Q: What is the starting design, and how does it sit?

A: It is an 88-residue minibinder against a bacterial HigB domain-containing protein from a toxin-antitoxin system.

Target: MHIIARKTLIEFAEKYPDAKAPLKRWWTVCRKNNFGSFAELKRTFGSADIVLNCLIFNIGEGKYRLVARVNFTAYRLWIKYILPHKAYEKLNLREDEKCQ

Starting binder: SLLTKEDRDRVSEIGEKYYAEGGPGPQSKETLREFLEELYEAVKKEPKMRALVERALNKIDEAKTPEERNKLGESVHDEIIEFLFDAN

Predicted structure:
Amino acid sequence: MHIIARKTLIEFAEKYPDAKAPLKRWWTVCRKNNFGSFAELKRTFGSADIVLNCLIFNIGEGKYRLVARVNFTAYRLWIKYILPHKAYEKLNLREDEKCQ
Amino acid sequence: SLLTKEDRDRVSEIGEKYYAEGGPGPQSKETLREFLEELYEAVKKEPKMRALVERALNKIDEAKTPEERNKLGESVHDEIIEFLFDAN
């Protein structure tokens, strides 16, 4: 998968140093694999979820959430949010234009 | 690394510009060259990344299909981001 908007990735790892290693592992797994569907992705990321066109990943043993818009045909992800779990709970992704 | 926060932000902005949602990515040699030249300007202070982009610019004619051009651009962008991530 090609991952876009990595400014958010680097900035979050700088602000939350304990997220750096989990985010690098997430990045490495995504770079090494082309997932053609959510079912394929979930076999590798067992705790991942999908809401509309957004994938939700658990990062750092559930401390953080990464939200990315997906295009499975293009094998591409656009990072929309990386948040502490409590901040993620305030999102309504079903009404979020970034996930439409 | 020799790259500033502004240089890192620029790399990300270039990726968003050329690999936008709903767009196909670089399809022509001309668009691929523009993408790589923008990356070069963002990272040229860092010798390892400068050399990476220079090698990619020299390989544009070897990317004969739109898919190969997209893949070349993706590869270079991914290596720059990995370098920036590891440098922090």
């Amino acid at each position: 998968m090609h991952i876009i908007a990595r400014k958010t990735l680097i900035e979050f790892a700088e602000k939350y140093p304990d997220a750096k290693a989990p985010l690098k592992r997430w990045w490495t797994v995504c770079r090494k694999n082309n997932f053609g569907s959510f079912a394929e992705l979930k076999r590798t990321f067992g705790s991942a979820d999908i809401v509309l066109n957004c994938l939700i990943f658990n990062i750092g043993e559930g401390k953080y959430r990464l939200v990315a818009r997906v295009n499975f045909t293009a094998y591409r992800l656009w990072i929309k949010y990386i948040l502490p779990h409590k901040a993620y709970e305030k999102l309504n992704l079903r009404e979020d234009e970034k996930c439409q | 690394s020799l790259l500033t926060k502004e240089d890192r932000d620029r790399v990300s902005e270039i990726g968003e510009k050329y690999y936008a949602e709903g767009g196909p990515g670089p399809q022509s040699k001309e668009t691929l060259r523009e993408f790589l030249e923008e990356l070069y300007e963002a990272v040229k202070k860092e010798p390892k990344m400068r050399a990476l982009v220079e090698r990619a610019l020299n390989k544009i004619d070897e990317a004969k299909t739109p898919e190969e051009r997209n893949k070349l651009g993706e590869s270079v962008h991914d290596e720059i981001i990995e370098f920036l991530f590891d440098a922090n």

Every structure and outcome here comes from prediction rather than experiment. The binder's first and fourth helices lie against a helical target surface that includes Arg6, Lys7, Ile10, Lys24 and Trp27. A binder loop bearing Tyr19 and Glu21 reaches the target's strands around Trp78.

Q: What does E16D/K71Y/E74Q/N88I do to the binder?

A: Predicted binding is about the same, so the starting design remains the incumbent. Ile88 adds packing on target Ile10, Ala13 and Glu14, but the shorter Asp16 withdraws from target Ile4 and Ala5, and Gln74 loses the salt bridge to target Arg76. Gains and losses may cancel.

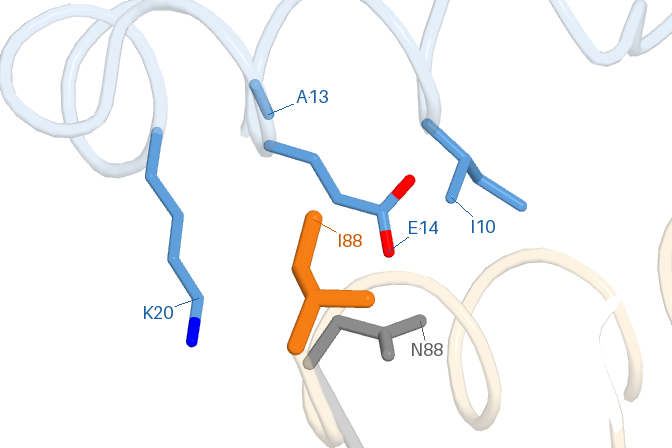
N88I beside Ile10, Ala13, Glu14 and Lys20, with the old side chain gray, the new one orange and target residues blue. Dashes in these pictures mark polar contacts in a single prediction; the text follows the consensus of the predictions, so the two can differ.

Q: And P24G/I81W?

A: This is predicted to bind more tightly and becomes the incumbent. On the fourth helix, Ile81 touches target Arg6 and Trp27; the broad tryptophan ring also covers Lys7 and Ile10. That extra burial plausibly helps, though Gly24, which only grazes the target, could contribute through loop flexibility.

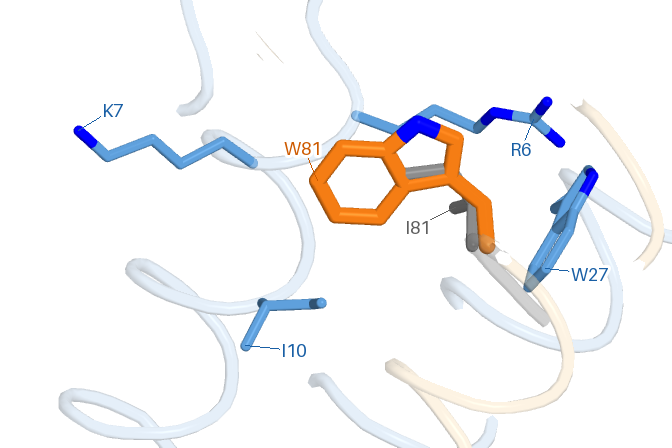
I81W with target Arg6, Lys7, Ile10 and Trp27.

Q: What about T4I/A20S/E74D/W81D?

A: Computed binding goes down. Asp81 forms a salt bridge with target Arg6 but gives up the ring's packing on Lys7, Ile10 and Trp27. One charge pair seems a poor exchange for that coverage.

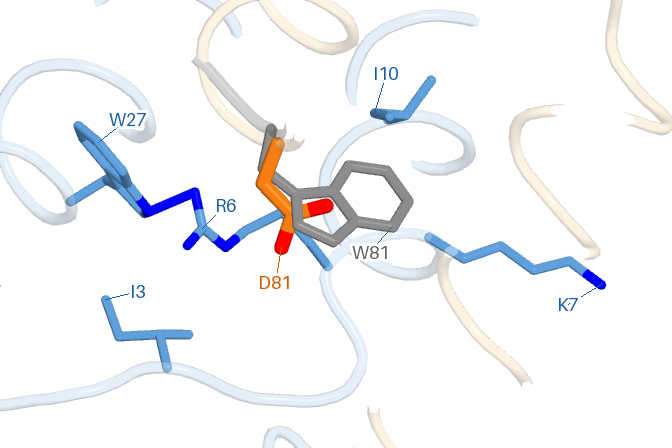
W81D with target Arg6, Lys7, Ile10 and Trp27.

Q: How does N58D/N70D/G73A/F85Y fare?

A: It comes out ahead in the prediction, and all four mutations are kept. Tyr85 stays in the phenylalanine's pocket, among target Leu9, Ile10 and Lys24, and adds a hydrogen bond to the backbone of Lys20. Asp70 turns a hydrogen bond with target Arg76 into a salt bridge, while binder Glu74 loses its own. Either gain could matter; positions 58 and 73 make no lasting contact.

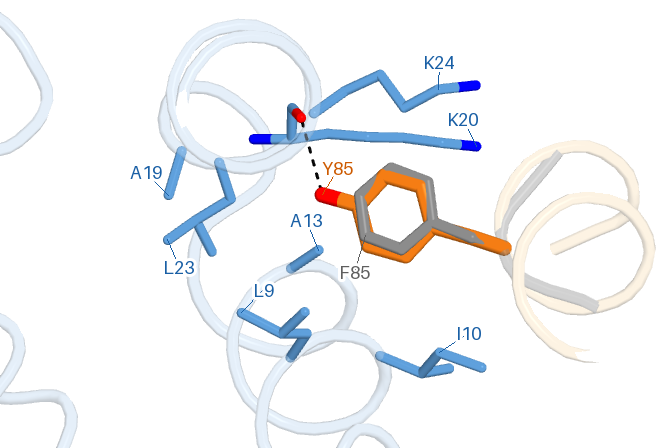
F85Y among target Leu9, Ile10, Ala13, Lys20 and Lys24.

Q: What happens with A20P/E21P/H77A/W81S?

A: Predicted binding is much weaker. Pro21 cannot keep the glutamate's salt bridges to target Arg69 and Lys80, Ala77 loses the hydrogen bond to target His2, and little Ser81 uncovers target Lys7 and Ile10. The damage may well be shared.

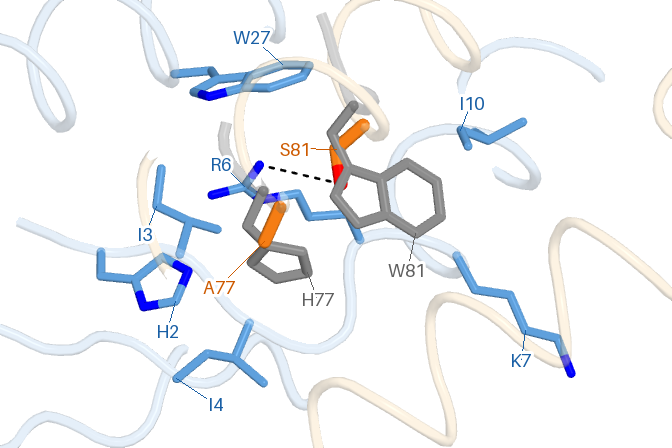
W81S and H77A near target His2, Arg6, Lys7, Ile10 and Trp27.

Q: And Y19H/E82Q?

A: This is a far poorer predicted binder. Tyr19 packs on target His2, Ile4 and Arg76, with a backbone hydrogen bond to Trp78; histidine holds none of these. Neutral Gln82 loses the salt bridges to target Lys24 and Arg31. Two separate anchors appear to go at once.

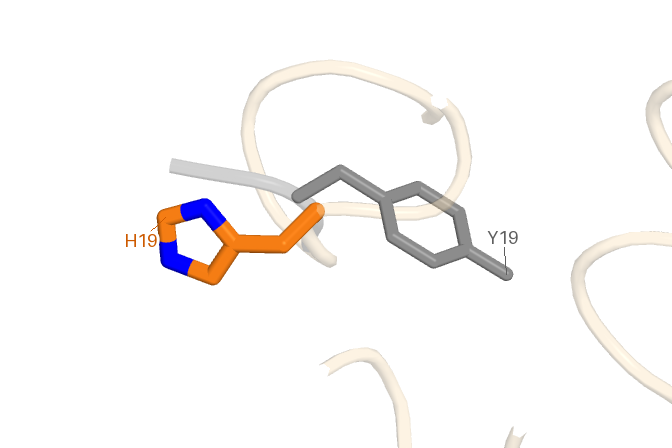
Y19H, with the old binder laid onto the new pose and no target residue close enough to draw.

Q: What does G15Y/E21R/D78N/N88T do?

A: Computed binding goes down sharply. Arg21 brings positive charge toward target Arg69 and Lys80, probably repelling them, and the glutamate's contacts vanish. Asn78 drops the salt bridge to target Arg6, while Thr88 preserves the asparagine's contacts.

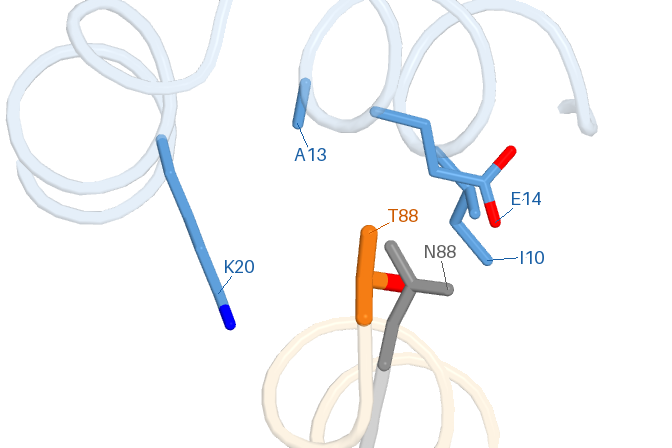
N88T with target Ile10, Ala13, Glu14 and Lys20.

Q: How about R8Y/G24P/W81T/Y85M?

A: It comes out behind in the prediction. Tyr8 trades a salt bridge with target Glu14 for packing on Arg6 and Lys7. Thr81 leaves target Lys7 and Ile10, and Met85 leaves Leu9, Ile10 and Ala13. The new ring apparently cannot replace the two removed.

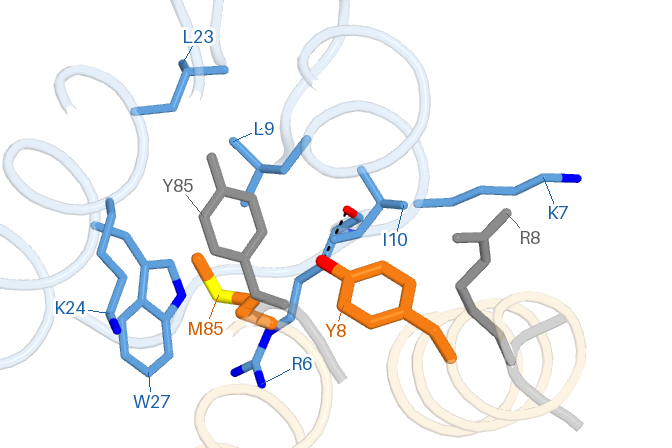
Y85M and R8Y with target Arg6, Lys7, Leu9, Ile10, Lys24 and Trp27.

Q: And R8Y/E21W/E74N/Y85T?

A: It is predicted to bind far more weakly. Trp21 packs widely, reaching target Lys98, but forfeits both salt bridges. Thr85 is too short to fill the tyrosine's pocket, and Tyr8 finds no stable contact here. Added bulk in the loop does not seem to compensate.

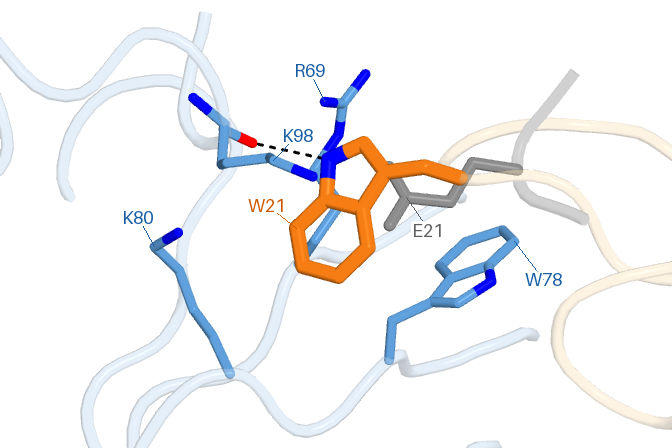
E21W with target Arg69, Trp78, Lys80 and Lys98.

Q: What comes of L2K/E16Q/A20P/P26V?

A: Predicted binding is stronger, making this the incumbent. The contacts offer little explanation, since the new residues at most brush the target. However, binder Gly23 gains a backbone hydrogen bond to target Arg76, and Tyr85 reaches target Trp27. A subtly reshaped loop is one possibility.

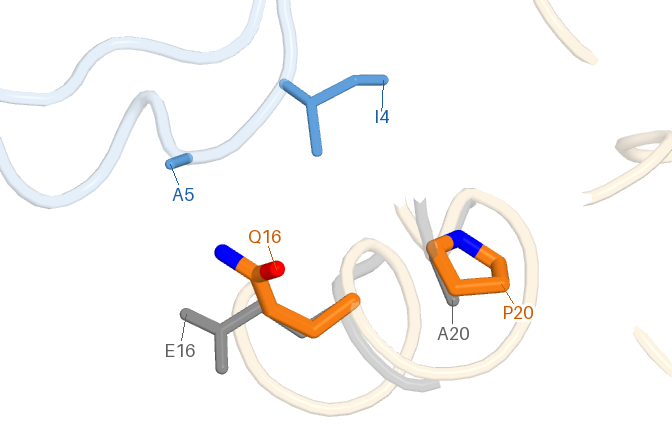
E16Q and A20P near target Ile4 and Ala5.

Q: What about G15I/G24D/H77Q/Y85L?

A: It comes out far behind in the prediction. Leu85 retains part of the pocket but loses target Ala13 and Trp27. Gln77 still hydrogen-bonds to target His2, without the histidine's packing there or its bond to Arg6. Replacing two glycines may also strain the binder, although their contacts are unchanged.

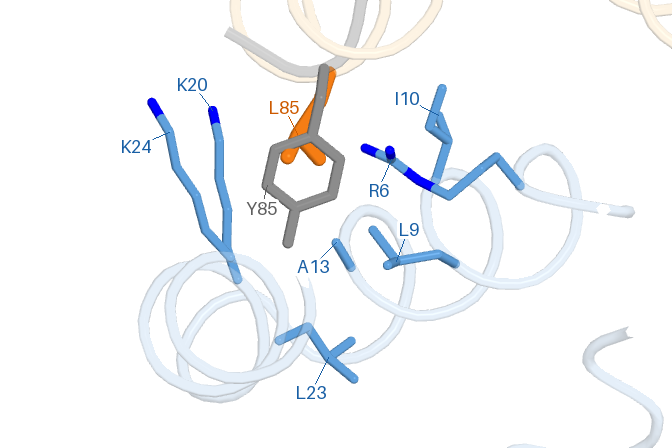
Y85L among target Leu9, Ile10, Ala13, Lys20 and Lys24.

Q: And P20Y/G25Q?

A: Computed binding goes down steeply, and the binder cannot be placed reliably. Both original loop residues scarcely meet the target, so they may matter for loop shape, but that is conjecture.

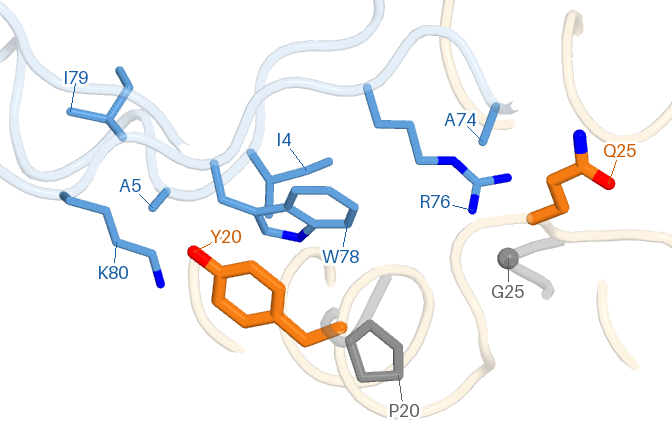
P20Y and G25Q laid onto the earlier pose, near target Ile4, Arg76 and Trp78.

Q: How does R8K/E21F/H77Y/N88H fare?

A: It is a much poorer predicted binder, with too uncertain a pose to read contacts from. Phe21 lacks the charge that pairs with target Arg69 and Lys80, which makes it one suspect among four.

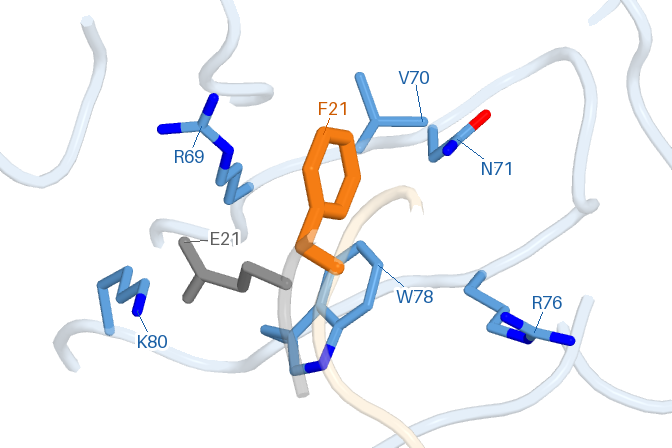
E21F laid onto the earlier pose, near target Arg69, Trp78 and Lys80.

Q: What does G24A/L84Y do?

A: Predicted binding is weaker, for no reason evident in the contacts. Ala24 keeps the backbone hydrogen bond to target Arg76, and Tyr84, like leucine, only skims target Ile10. The loop may prefer glycine's freedom.

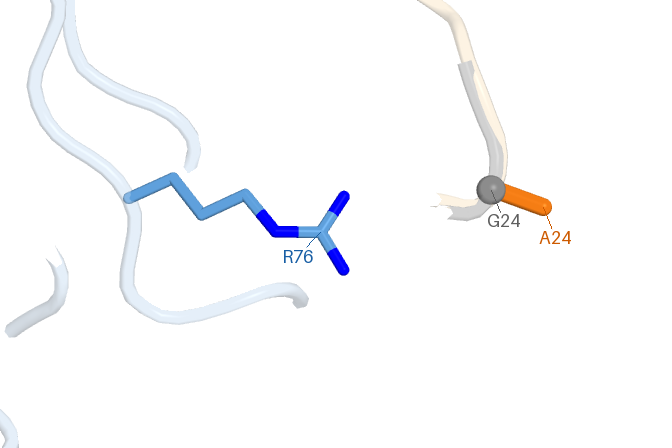
G24A beside target Arg76.

Q: And Y19M/E74T?

A: This is predicted to bind much more weakly. Met19 still packs on target His2 and Ile4 but loses Arg76 and Trp78, and binder Gly23 and Gly24 release Arg76 too. Thr74 keeps its contact with target His2, so the likelier cause is that the tyrosine ring seats the whole loop.

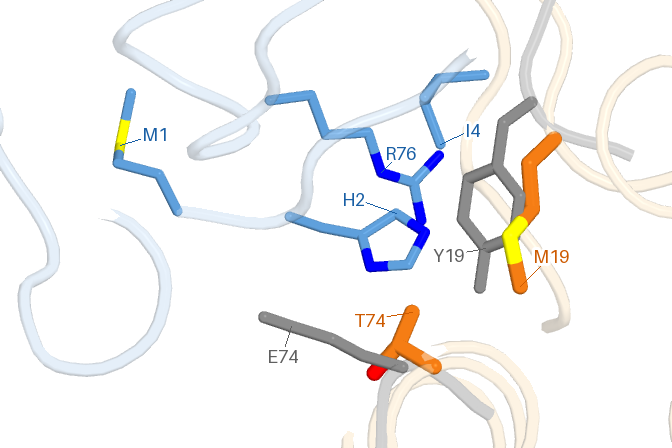
Y19M and E74T with target His2, Ile4 and Arg76.

Q: What happens with P20N/G24D/E82R/L84I?

A: It comes out well behind in the prediction and docks differently. Arg82 abandons the glutamate's partners, target Lys24, Trp27 and Arg31, and lies against Thr73 and Ala74. Charge repulsion could drive the move, though the loop mutations may share the blame.

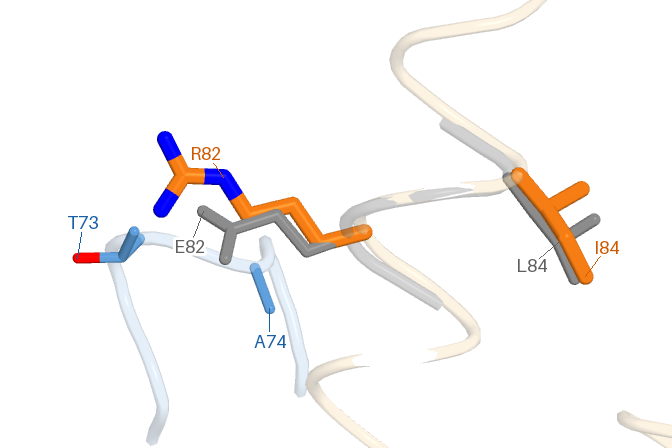
E82R and L84I near target Thr73 and Ala74, with the old binder laid onto the new pose.

Q: How about W81D/Y85F?

A: Computed binding goes down. Asp81 touches only target Arg6, while Phe85 loses target Trp27 and, lacking a hydroxyl, the hydrogen bond to Lys20. This fits both rings being useful, without separating their contributions.

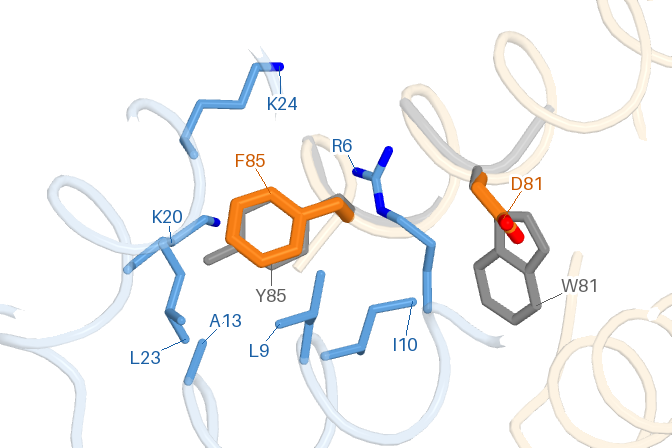
Y85F and W81D with target Arg6, Leu9, Ile10, Lys20 and Lys24.

Q: And D9N/Q16M/E21S/G25K?

A: Predicted binding is far weaker, and no dependable pose emerges. The mutations remove acids that pair with target Lys7, Arg69 and Lys80 and add a lysine, probably a poor match for so basic a surface.

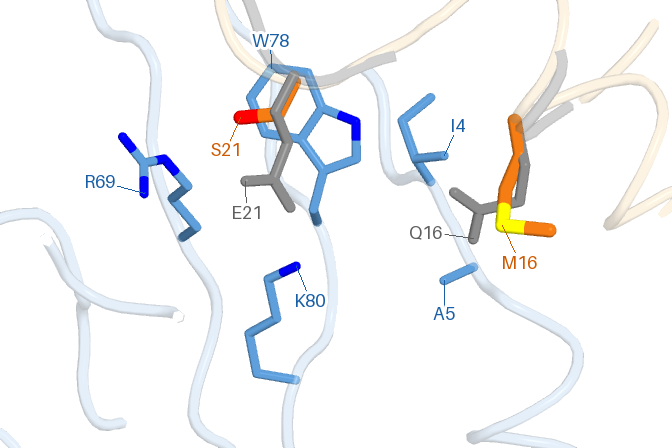
E21S and Q16M laid onto the earlier pose, near target Ile4, Ala5, Arg69, Trp78 and Lys80.

Q: Which design is best overall?

A: The incumbent carrying P24G/I81W, N58D/N70D/G73A/F85Y and L2K/E16Q/A20P/P26V. It is a far better predicted binder than the start, with a confidently modelled interface.

Final binder: SKLTKEDRDRVSEIGQKYYPEGGGGVQSKETLREFLEELYEAVKKEPKMRALVERALDKIDEAKTPEERDKLAESVHDEIWEFLYDAN

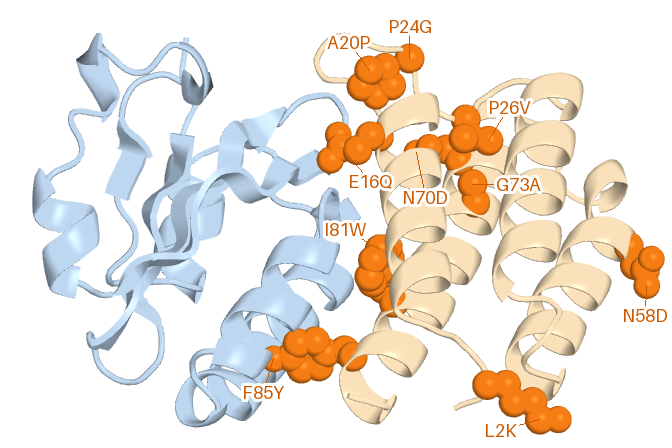
The final complex, with the target pale blue, the binder pale orange and side chains that differ from the start as orange spheres.

Q: What does this target want from a binder?

A: The predictions favor three aromatic anchors: Trp81 across target Arg6, Lys7, Ile10 and Trp27; Tyr85 in the pocket by target Leu9 and Lys20; and Tyr19 against the target's strands. His77 supplies hydrogen bonds to target His2 and Arg6.

Around these, they favor acids facing the target's basic residues: Glu21 for Arg69 and Lys80, Glu82 for Lys24 and Arg31, Asp9 for Lys7, Asp70 for Arg76, and Asp78 for Arg6.

They disfavor shrinking the aromatic anchors, neutralizing or reversing the charges at binder positions 21 and 82, and replacing binder Gly24 or Gly25. Because mutations always come in groups, each single-position preference remains an inference.